Reshaping a Minibinder for a Shewanella SCP2 Domain

A glutamate stood on one of the target's helices, with serines from the binder's loop hydrogen-bonded to it. The target was an SCP2 domain-containing protein from an unclassified Shewanella, possibly just one domain of it, and the binder was a helical miniprotein of 73 residues. Everything said here about structure and binding came from computed predictions, not measurements.

The target sequence: MFVSEQVAKRLLSLAPNALSLPMKVVPFALKAKIIARLLSLSVSRQFNPQELSFLRNRPVGVTVRDLDLNFVVTYHGDFTIQQSGDADVFFSANSRELLLILAAKEDPDTLFFQQKLSMQGNTEYGLAVKNLLMSLELDSQPMALKQGILALTAVLLSLEAQAGIEHAYL

The starting binder: PSQEDIQYLRDLEEHKALLEQLLANPKLSEKQRFRVEFAAMDLFILMESGSTSEAARAAMYASKGMARKIANQ

The two are predicted to dock like this:
């Protein structure tokens, strides 16, 4: 797929706003079910309950800034998603960076260093959650989820390359 | 100290030694070196805290697993 540099830049600049509008009209209850299902298909599929025990009764706050999406994750054998609440640690990023982490195209530590991924709250707990995130393997995901992540990432990186944005592929 | 605490402290020192060994390895890729450098900073934070909490243990053992995978490549 080839487009001009200016078209690629416009597509990249508009994508967060275009995605945020549908997110605003979707009821949070539906978003919560989708997020909980995704966590079950990824985290619970790869890690046994003992490996996840440190998450019990310690909520994790997540903000996806460009989508205006905020939620709190709680683990009690299954993941429960709430629109708000107290959390022991808060993570914040744009959807681009989260997609790249999921696609194994970027390392969370690199994104923390670049201030594109931020963490506030309990330091030890934040490190444990970060290291859990870094341990997720794309090959351990269900095929449909893996293929969806890879396809979205390939489109994103192609558009950025055509817009003149350089990436480190490792 | 409990037997679990003693084992954690031993594993923590072993992990520290492994990270130091990896940092001295000139054959690490740039990405691997960066991951090891950040793991060393994280370990310093955990050691400074003095905590043996479930979260601290989870963070340390996940980092140790990553370091072992790098060492075995």
């Amino acid at each position: 797929m080839f487009v001009s540099e200016q078209v690629a830049k416009r597509l990249l600049s508009l994508a967060p706003n275009a995605l945020s509008l549908p997110m605003k009209v979707v009821p949070f209850a539906l978003k919560a079910k989708i997020i909980a299902r995704l966590l079950s298909l990824s985290v619970s599929r790869q890690f046994n309950p003992q490996e996840l025990s440190f998450l019990r009764n310690r909520p994790v706050g997540v903000t996806v800034r460009d989508l205006d999406l905020n939620f709190v994750v709680t683990y009690h054998g299954d993941f429960t998603i709430q629109q708000s609440g107290d959390a022991d640690v808060f993570f914040s990023a744009n959807s681009r960076e989260l997609l790249l982490i999921l696609a194994a195209k970027e390392d969370p530590d690199t994104l923390f260093f670049q201030q594109k991924l931020s963490m506030q709250g309990n330091t030890e707990y934040g490190l444990a959650v970060k290291n859990l995130l870094m341990s997720l393997e794309l090959d351990s995901q269900p095929m449909a989820l893996k293929q969806g992540i890879l396809a979205l990432t390939a489109v994103l990186l192609s558009l950025e390359a055509q817009a003149g944005i350089e990436h480190a592929y490792l | 100290p409990s037997q679990e605490d003693i084992q954690y402290l031993r594993d923590l020192e072993e992990h520290k030694a492994l990270l130091e060994q990896l940092l001295a390895n000139p054959k690490l890729s740039e990405k691997q070196r960066f991951r090891v450098e950040f793991a060393a900073m994280d370990l310093f934070i955990l050691m400074e805290s003095g905590s043996t909490s479930e979260a601290a243990r989870a963070a340390m053992y996940a980092s140790k697993g990553m370091a072992r995978k790098i060492a075995n490549q």

That glutamate was the target's E124. Its helix also carried L127, A128, K130 and N131, while F54 lay on another helix, and D109, T110 and F113 on yet another. The binder met this surface with its second and third helices and the loop between them. Each mutant was compared with the baseline, meaning the best design up to that point.

The first mutant, A58→D with K69→R, was predicted to impair binding severely. Both positions lay in the binder's third helix, where A58 had rested against the target's F54 and K69 had formed a salt bridge with the target's E137. The mutant could not be placed reliably on the target. Pressing a carboxylate against an aromatic face may have been costly, but the two replacements could not be judged apart.

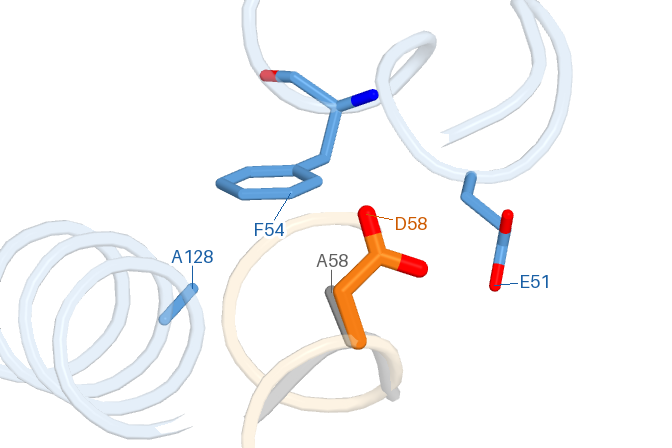
A58→D laid onto the earlier design's pose near E51, F54 and A128, with the old side chain gray, the new one orange and target residues blue. Dashes in these pictures mark polar contacts in a single prediction; only those that persist from model to model count as bonds in the text.

With S51→N, in the binder's loop, predicted binding was reduced. The serine had hydrogen-bonded to the target's E124, whereas asparagine merely lay against it. The binder's S53 lost its own hydrogen bond to E124, although A56 gained a contact there. The longer amide probably disturbed an arrangement suited to short hydroxyl groups.

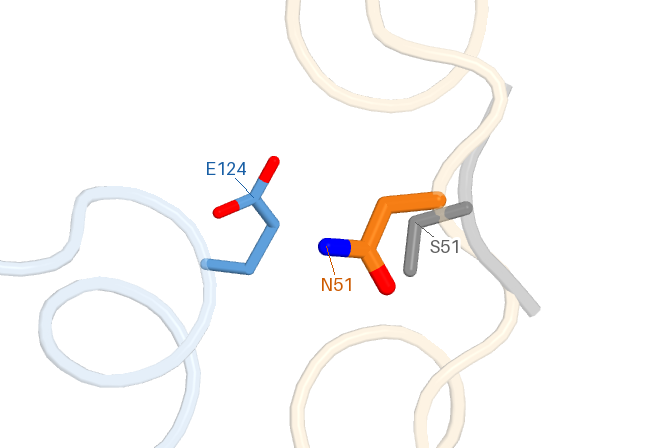
S51→N beside the target's E124.

F38→W, in the second helix, left predicted binding essentially unchanged. Tryptophan kept the phenylalanine's contacts with the target's D109 and F113 and added a hydrogen bond to D109. So there was room for a larger ring, but the extra bond brought no evident benefit.

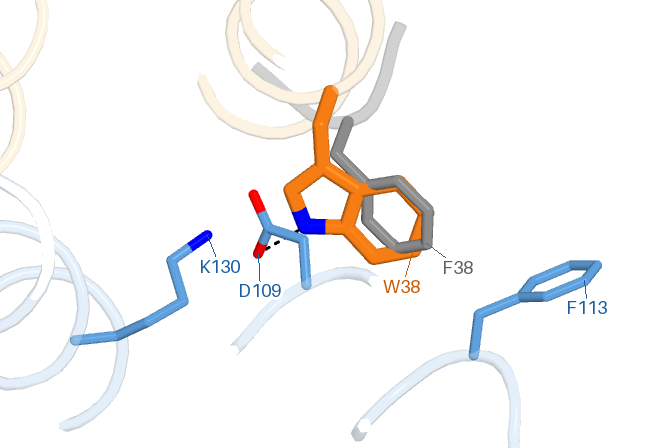
F38→W with the target's D109, F113 and K130.

Predicted binding also held steady with S49→R, at the end of the second helix. Serine had only grazed the target's E124, and arginine lay against both T123 and E124, while the binder's I45 reached L127. We might have expected a salt bridge from those opposite charges, but none appeared.

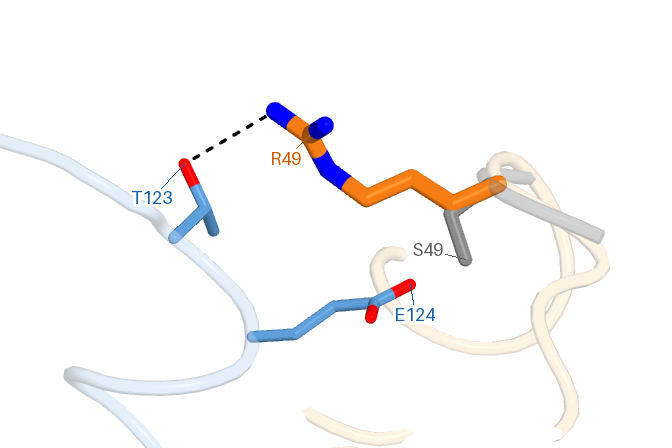
S49→R next to the target's T123 and E124.

The mutant combining F38→V and L46→M, both in the second helix, was neither a better nor a poorer predicted binder. Valine still touched the target's D109 but fell short of F113, and methionine took over leucine's contacts with E124 and L127. Elsewhere, the binder's A56 gained packing and a backbone hydrogen bond with E124, and its R35 lost a salt bridge to D107. An aromatic ring at 38 seemed dispensable, though gains and losses may have cancelled.

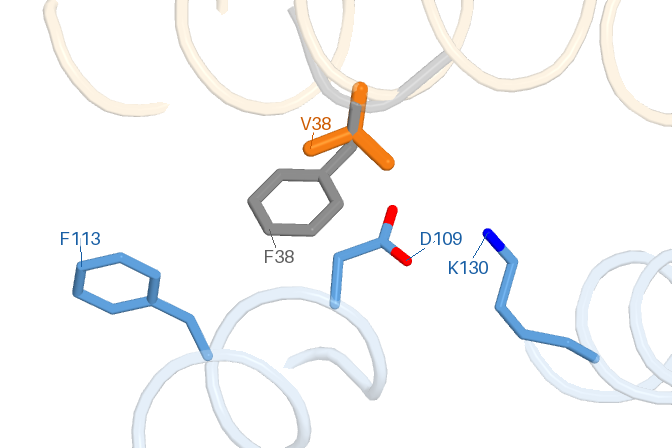
F38→V near the target's D109, F113 and K130.

A62→Q, in the third helix, was predicted to improve binding. Alanine had touched only the target's N131. Glutamine kept that contact, reached A128 and hydrogen-bonded to its backbone, and the binder's A56 settled against E124. The alanine had apparently left space that a longer side chain could fill. This mutant became the baseline.

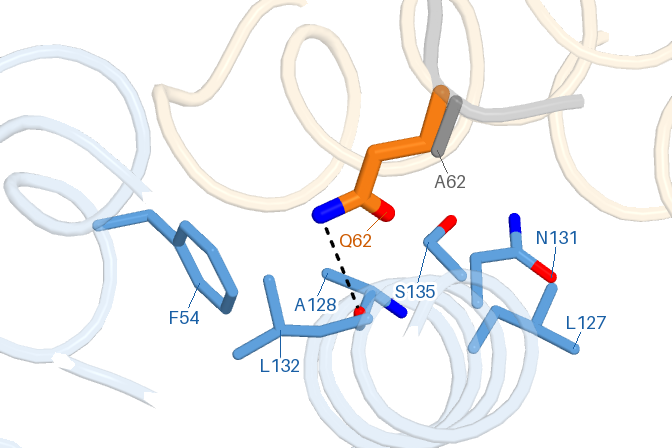
A62→Q among the target's F54, L127, A128, N131, L132 and S135.

M66→L, one turn farther along that helix, gave a better predicted binder. Methionine had made no lasting contact with the target, while leucine nestled against its M134 and S135. Leucine is branched and less flexible, which may have helped it hold a position on that surface. It joined Q62 in the baseline.

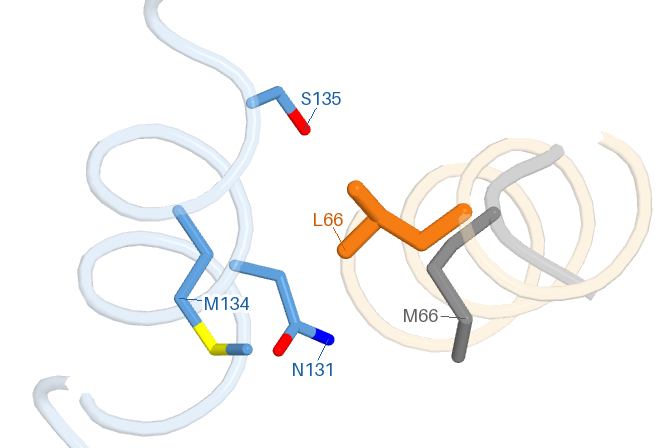
M66→L facing the target's N131, M134 and S135.

When D42→V was paired with K69→R, predicted binding was sharply reduced. D42, in the second helix, had touched the target's L127 and formed a salt bridge with K130, despite sitting near the like charge of D109. K69 had paired with E137. No dependable pose emerged for the mutant. Valine could not replace the salt bridge, but K69→R had also been in the first mutant, so arginine remained a suspect despite keeping the positive charge.

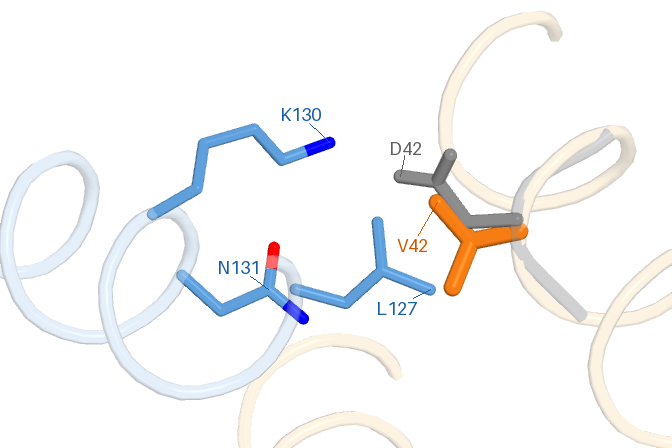
D42→V laid onto the earlier design's pose, near the target's L127, K130 and N131.

D42→A together with K69→I made a far poorer predicted binder. These nonpolar side chains removed the binder's charged partners for both K130 and E137 of the target, and again the complex could not be modelled with confidence. Losing the salt bridges was a plausible cause, with the share of each unknown.

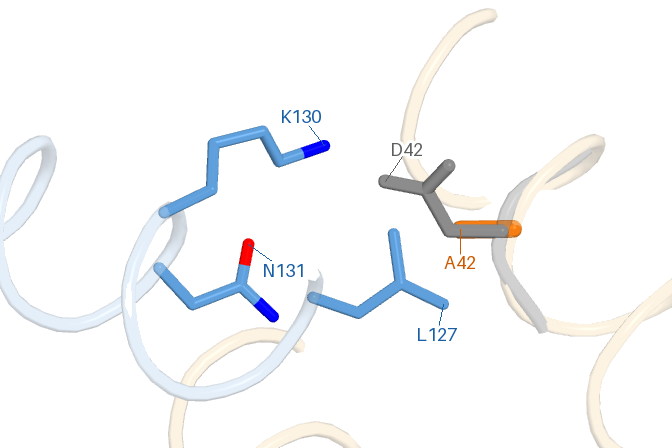
D42→A superimposed on the earlier design's pose, with the target's L127, K130 and N131.

R35→S, in the second helix, made little difference to predicted binding. Arginine had formed a salt bridge with D107 in a target loop, and serine kept no regular contact at all. Here was a salt bridge the design could apparently spare, perhaps because water competes well for exposed charges.

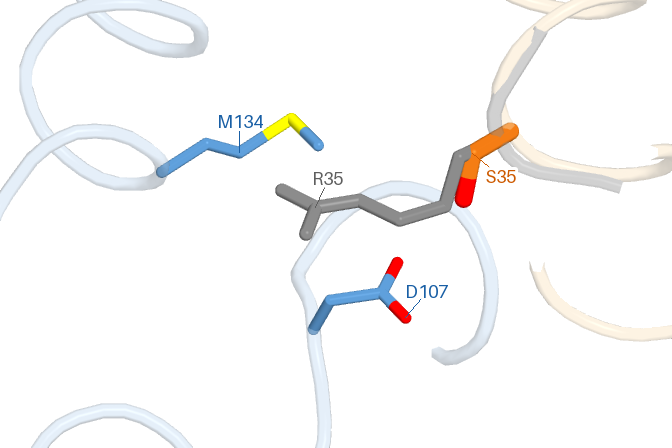
R35→S near the target's D107 and M134.

The loop replacement S53→Y was predicted to impair binding greatly. Serine had hydrogen-bonded to the target's E124, and with tyrosine the binder found no convincing placement. Both side chains carry a hydroxyl, but tyrosine holds it beyond a bulky ring, which probably could not fit where serine did.

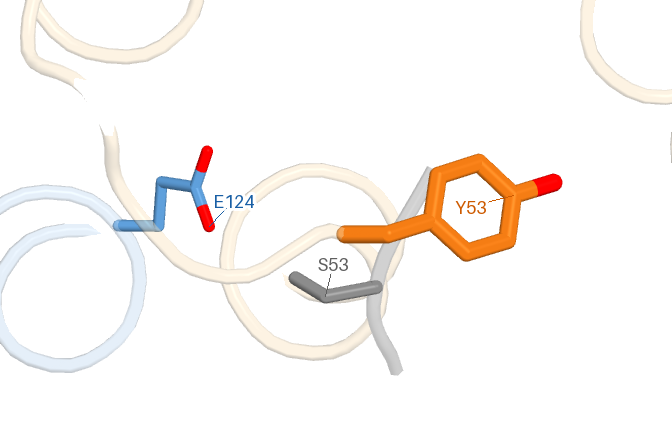
S53→Y laid onto the earlier design's pose beside the target's E124.

With L12→Q and Q62→F together, predicted binding was improved. Position 12, in the first helix, stayed clear of the target before and after. At 62, glutamine had lain against the target's A128, N131 and L132 and bonded to the backbone of A128. Phenylalanine gave up A128, kept N131 and L132, and reached F47 and F54, while the binder's L66 slipped away from S135. A ring joining that hydrophobic cluster was the likelier explanation, but neither replacement was tested alone. Both were carried into the baseline.

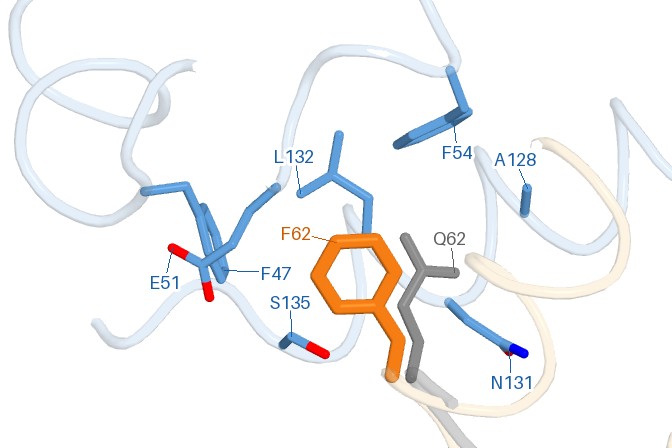
Q62→F among the target's F47, E51, F54, A128, N131, L132 and S135.

F34→R in the second helix, combined with L66→M in the third, left predicted binding about where it was. F34 had covered the target's D109, T110 and F113, whereas arginine only brushed T110. Restoring methionine at 66 gave up the contact with M134. Meanwhile the binder's Y61 gained packing and a hydrogen bond with the target's E51, and the binder's E54 bonded to the backbone of the target's F54. Those gains may have offset the losses, so leucine's earlier advantage was not ruled out.

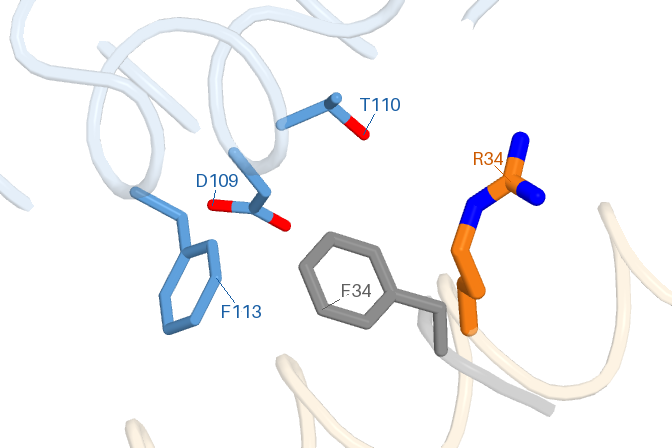
F34→R over the target's D109, T110 and F113.

D42→R, on its own, yielded a poorer predicted binder. Arginine kept the contact with the target's L127, exchanged the K130 salt bridge for one with D109, and hydrogen-bonded to N131. The binder's I45 gained L127, and its R35 lost a contact with M134. Relieving the repulsion from D109 looked attractive on paper, but the result suggested that pairing with K130 was worth more.

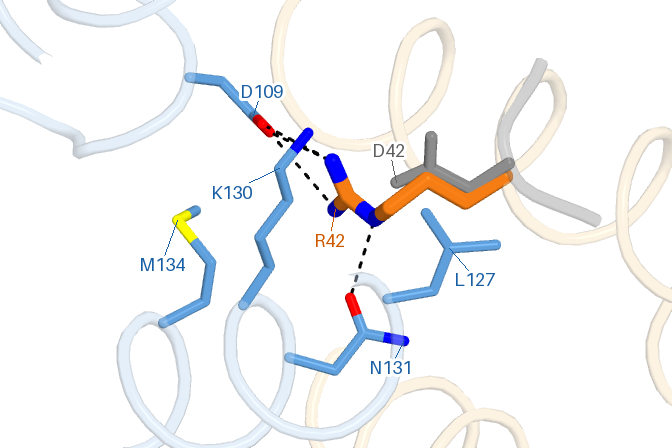
D42→R amid the target's D109, L127, K130, N131 and M134.

A56→Y, early in the third helix, was predicted to impair binding. Alanine had been in only marginal contact with the target's E124. Tyrosine pressed against E124 and L127, and the binder's Y61 touched and hydrogen-bonded to E51. These added contacts did not explain the decline, though crowding around E124 was one possibility.

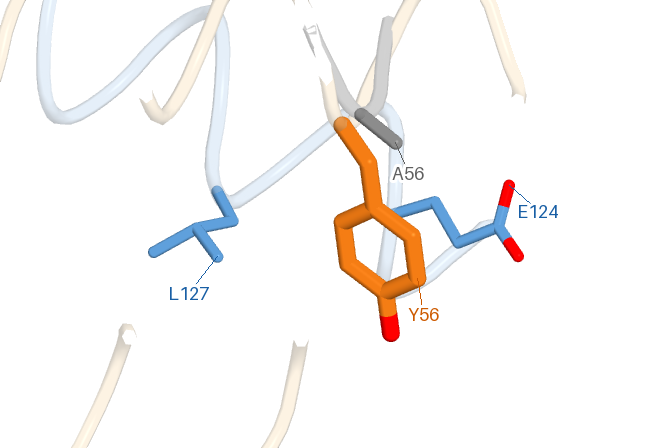
A56→Y against the target's E124 and L127.

For D42→S with K69→Y, predicted binding was greatly reduced. Serine still touched the target's L127 but lost the salt bridge to K130. Tyrosine lost the bridge to E137 and found no stable partner, and the binder's R35 parted from M134. The missing charge pairs were the likely cause, although their separate effects were unresolved.

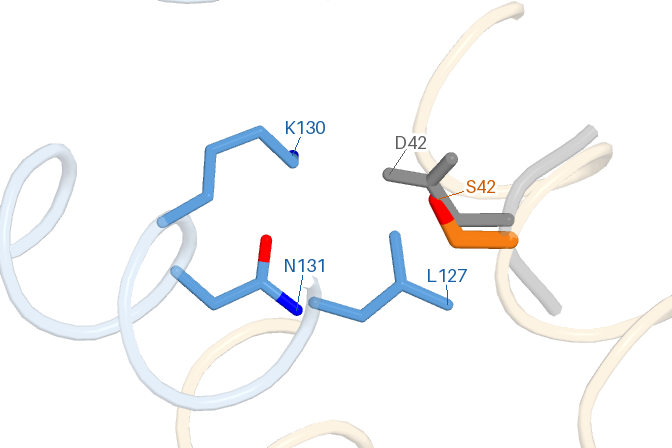
D42→S near the target's L127, K130 and N131.

The best design overall was the one carrying L12→Q, A62→F and M66→L. It was a far better predicted binder than the starting design, and its interface was modelled with confidence.

Its sequence: PSQEDIQYLRDQEEHKALLEQLLANPKLSEKQRFRVEFAAMDLFILMESGSTSEAARAAMYFSKGLARKIANQ

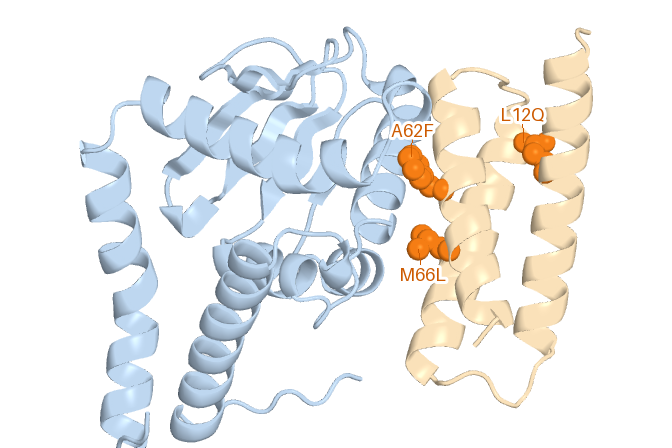
The whole final complex, with the target pale blue, the binder pale orange and the side chains that differ from the start as orange spheres.

So what did this target want from a binder? The predictions favored a large side chain at binder position 62, with phenylalanine reaching the target's F47, F54 and L132 in the best design, and leucine at 66 against M134. Around the target's E124 they favored small residues: serines at 51 and 53 for hydrogen bonds, and alanine at 56. The binder's A55, A58 and A59 lay close against the target, although only 58 was varied, and never alone. The predictions also favored keeping aspartate at 42 opposite K130 and lysine at 69 opposite E137. Every mutant that changed K69 fared far worse, but each carried a second replacement.

Binder positions 34, 35, 38, 46 and 49 tolerated the replacements tried, some only as part of a pair. The changes to avoid, by these predictions, were added bulk at 51, 53 or 56, a reversed charge at 42, and changing 69 together with 42 or 58.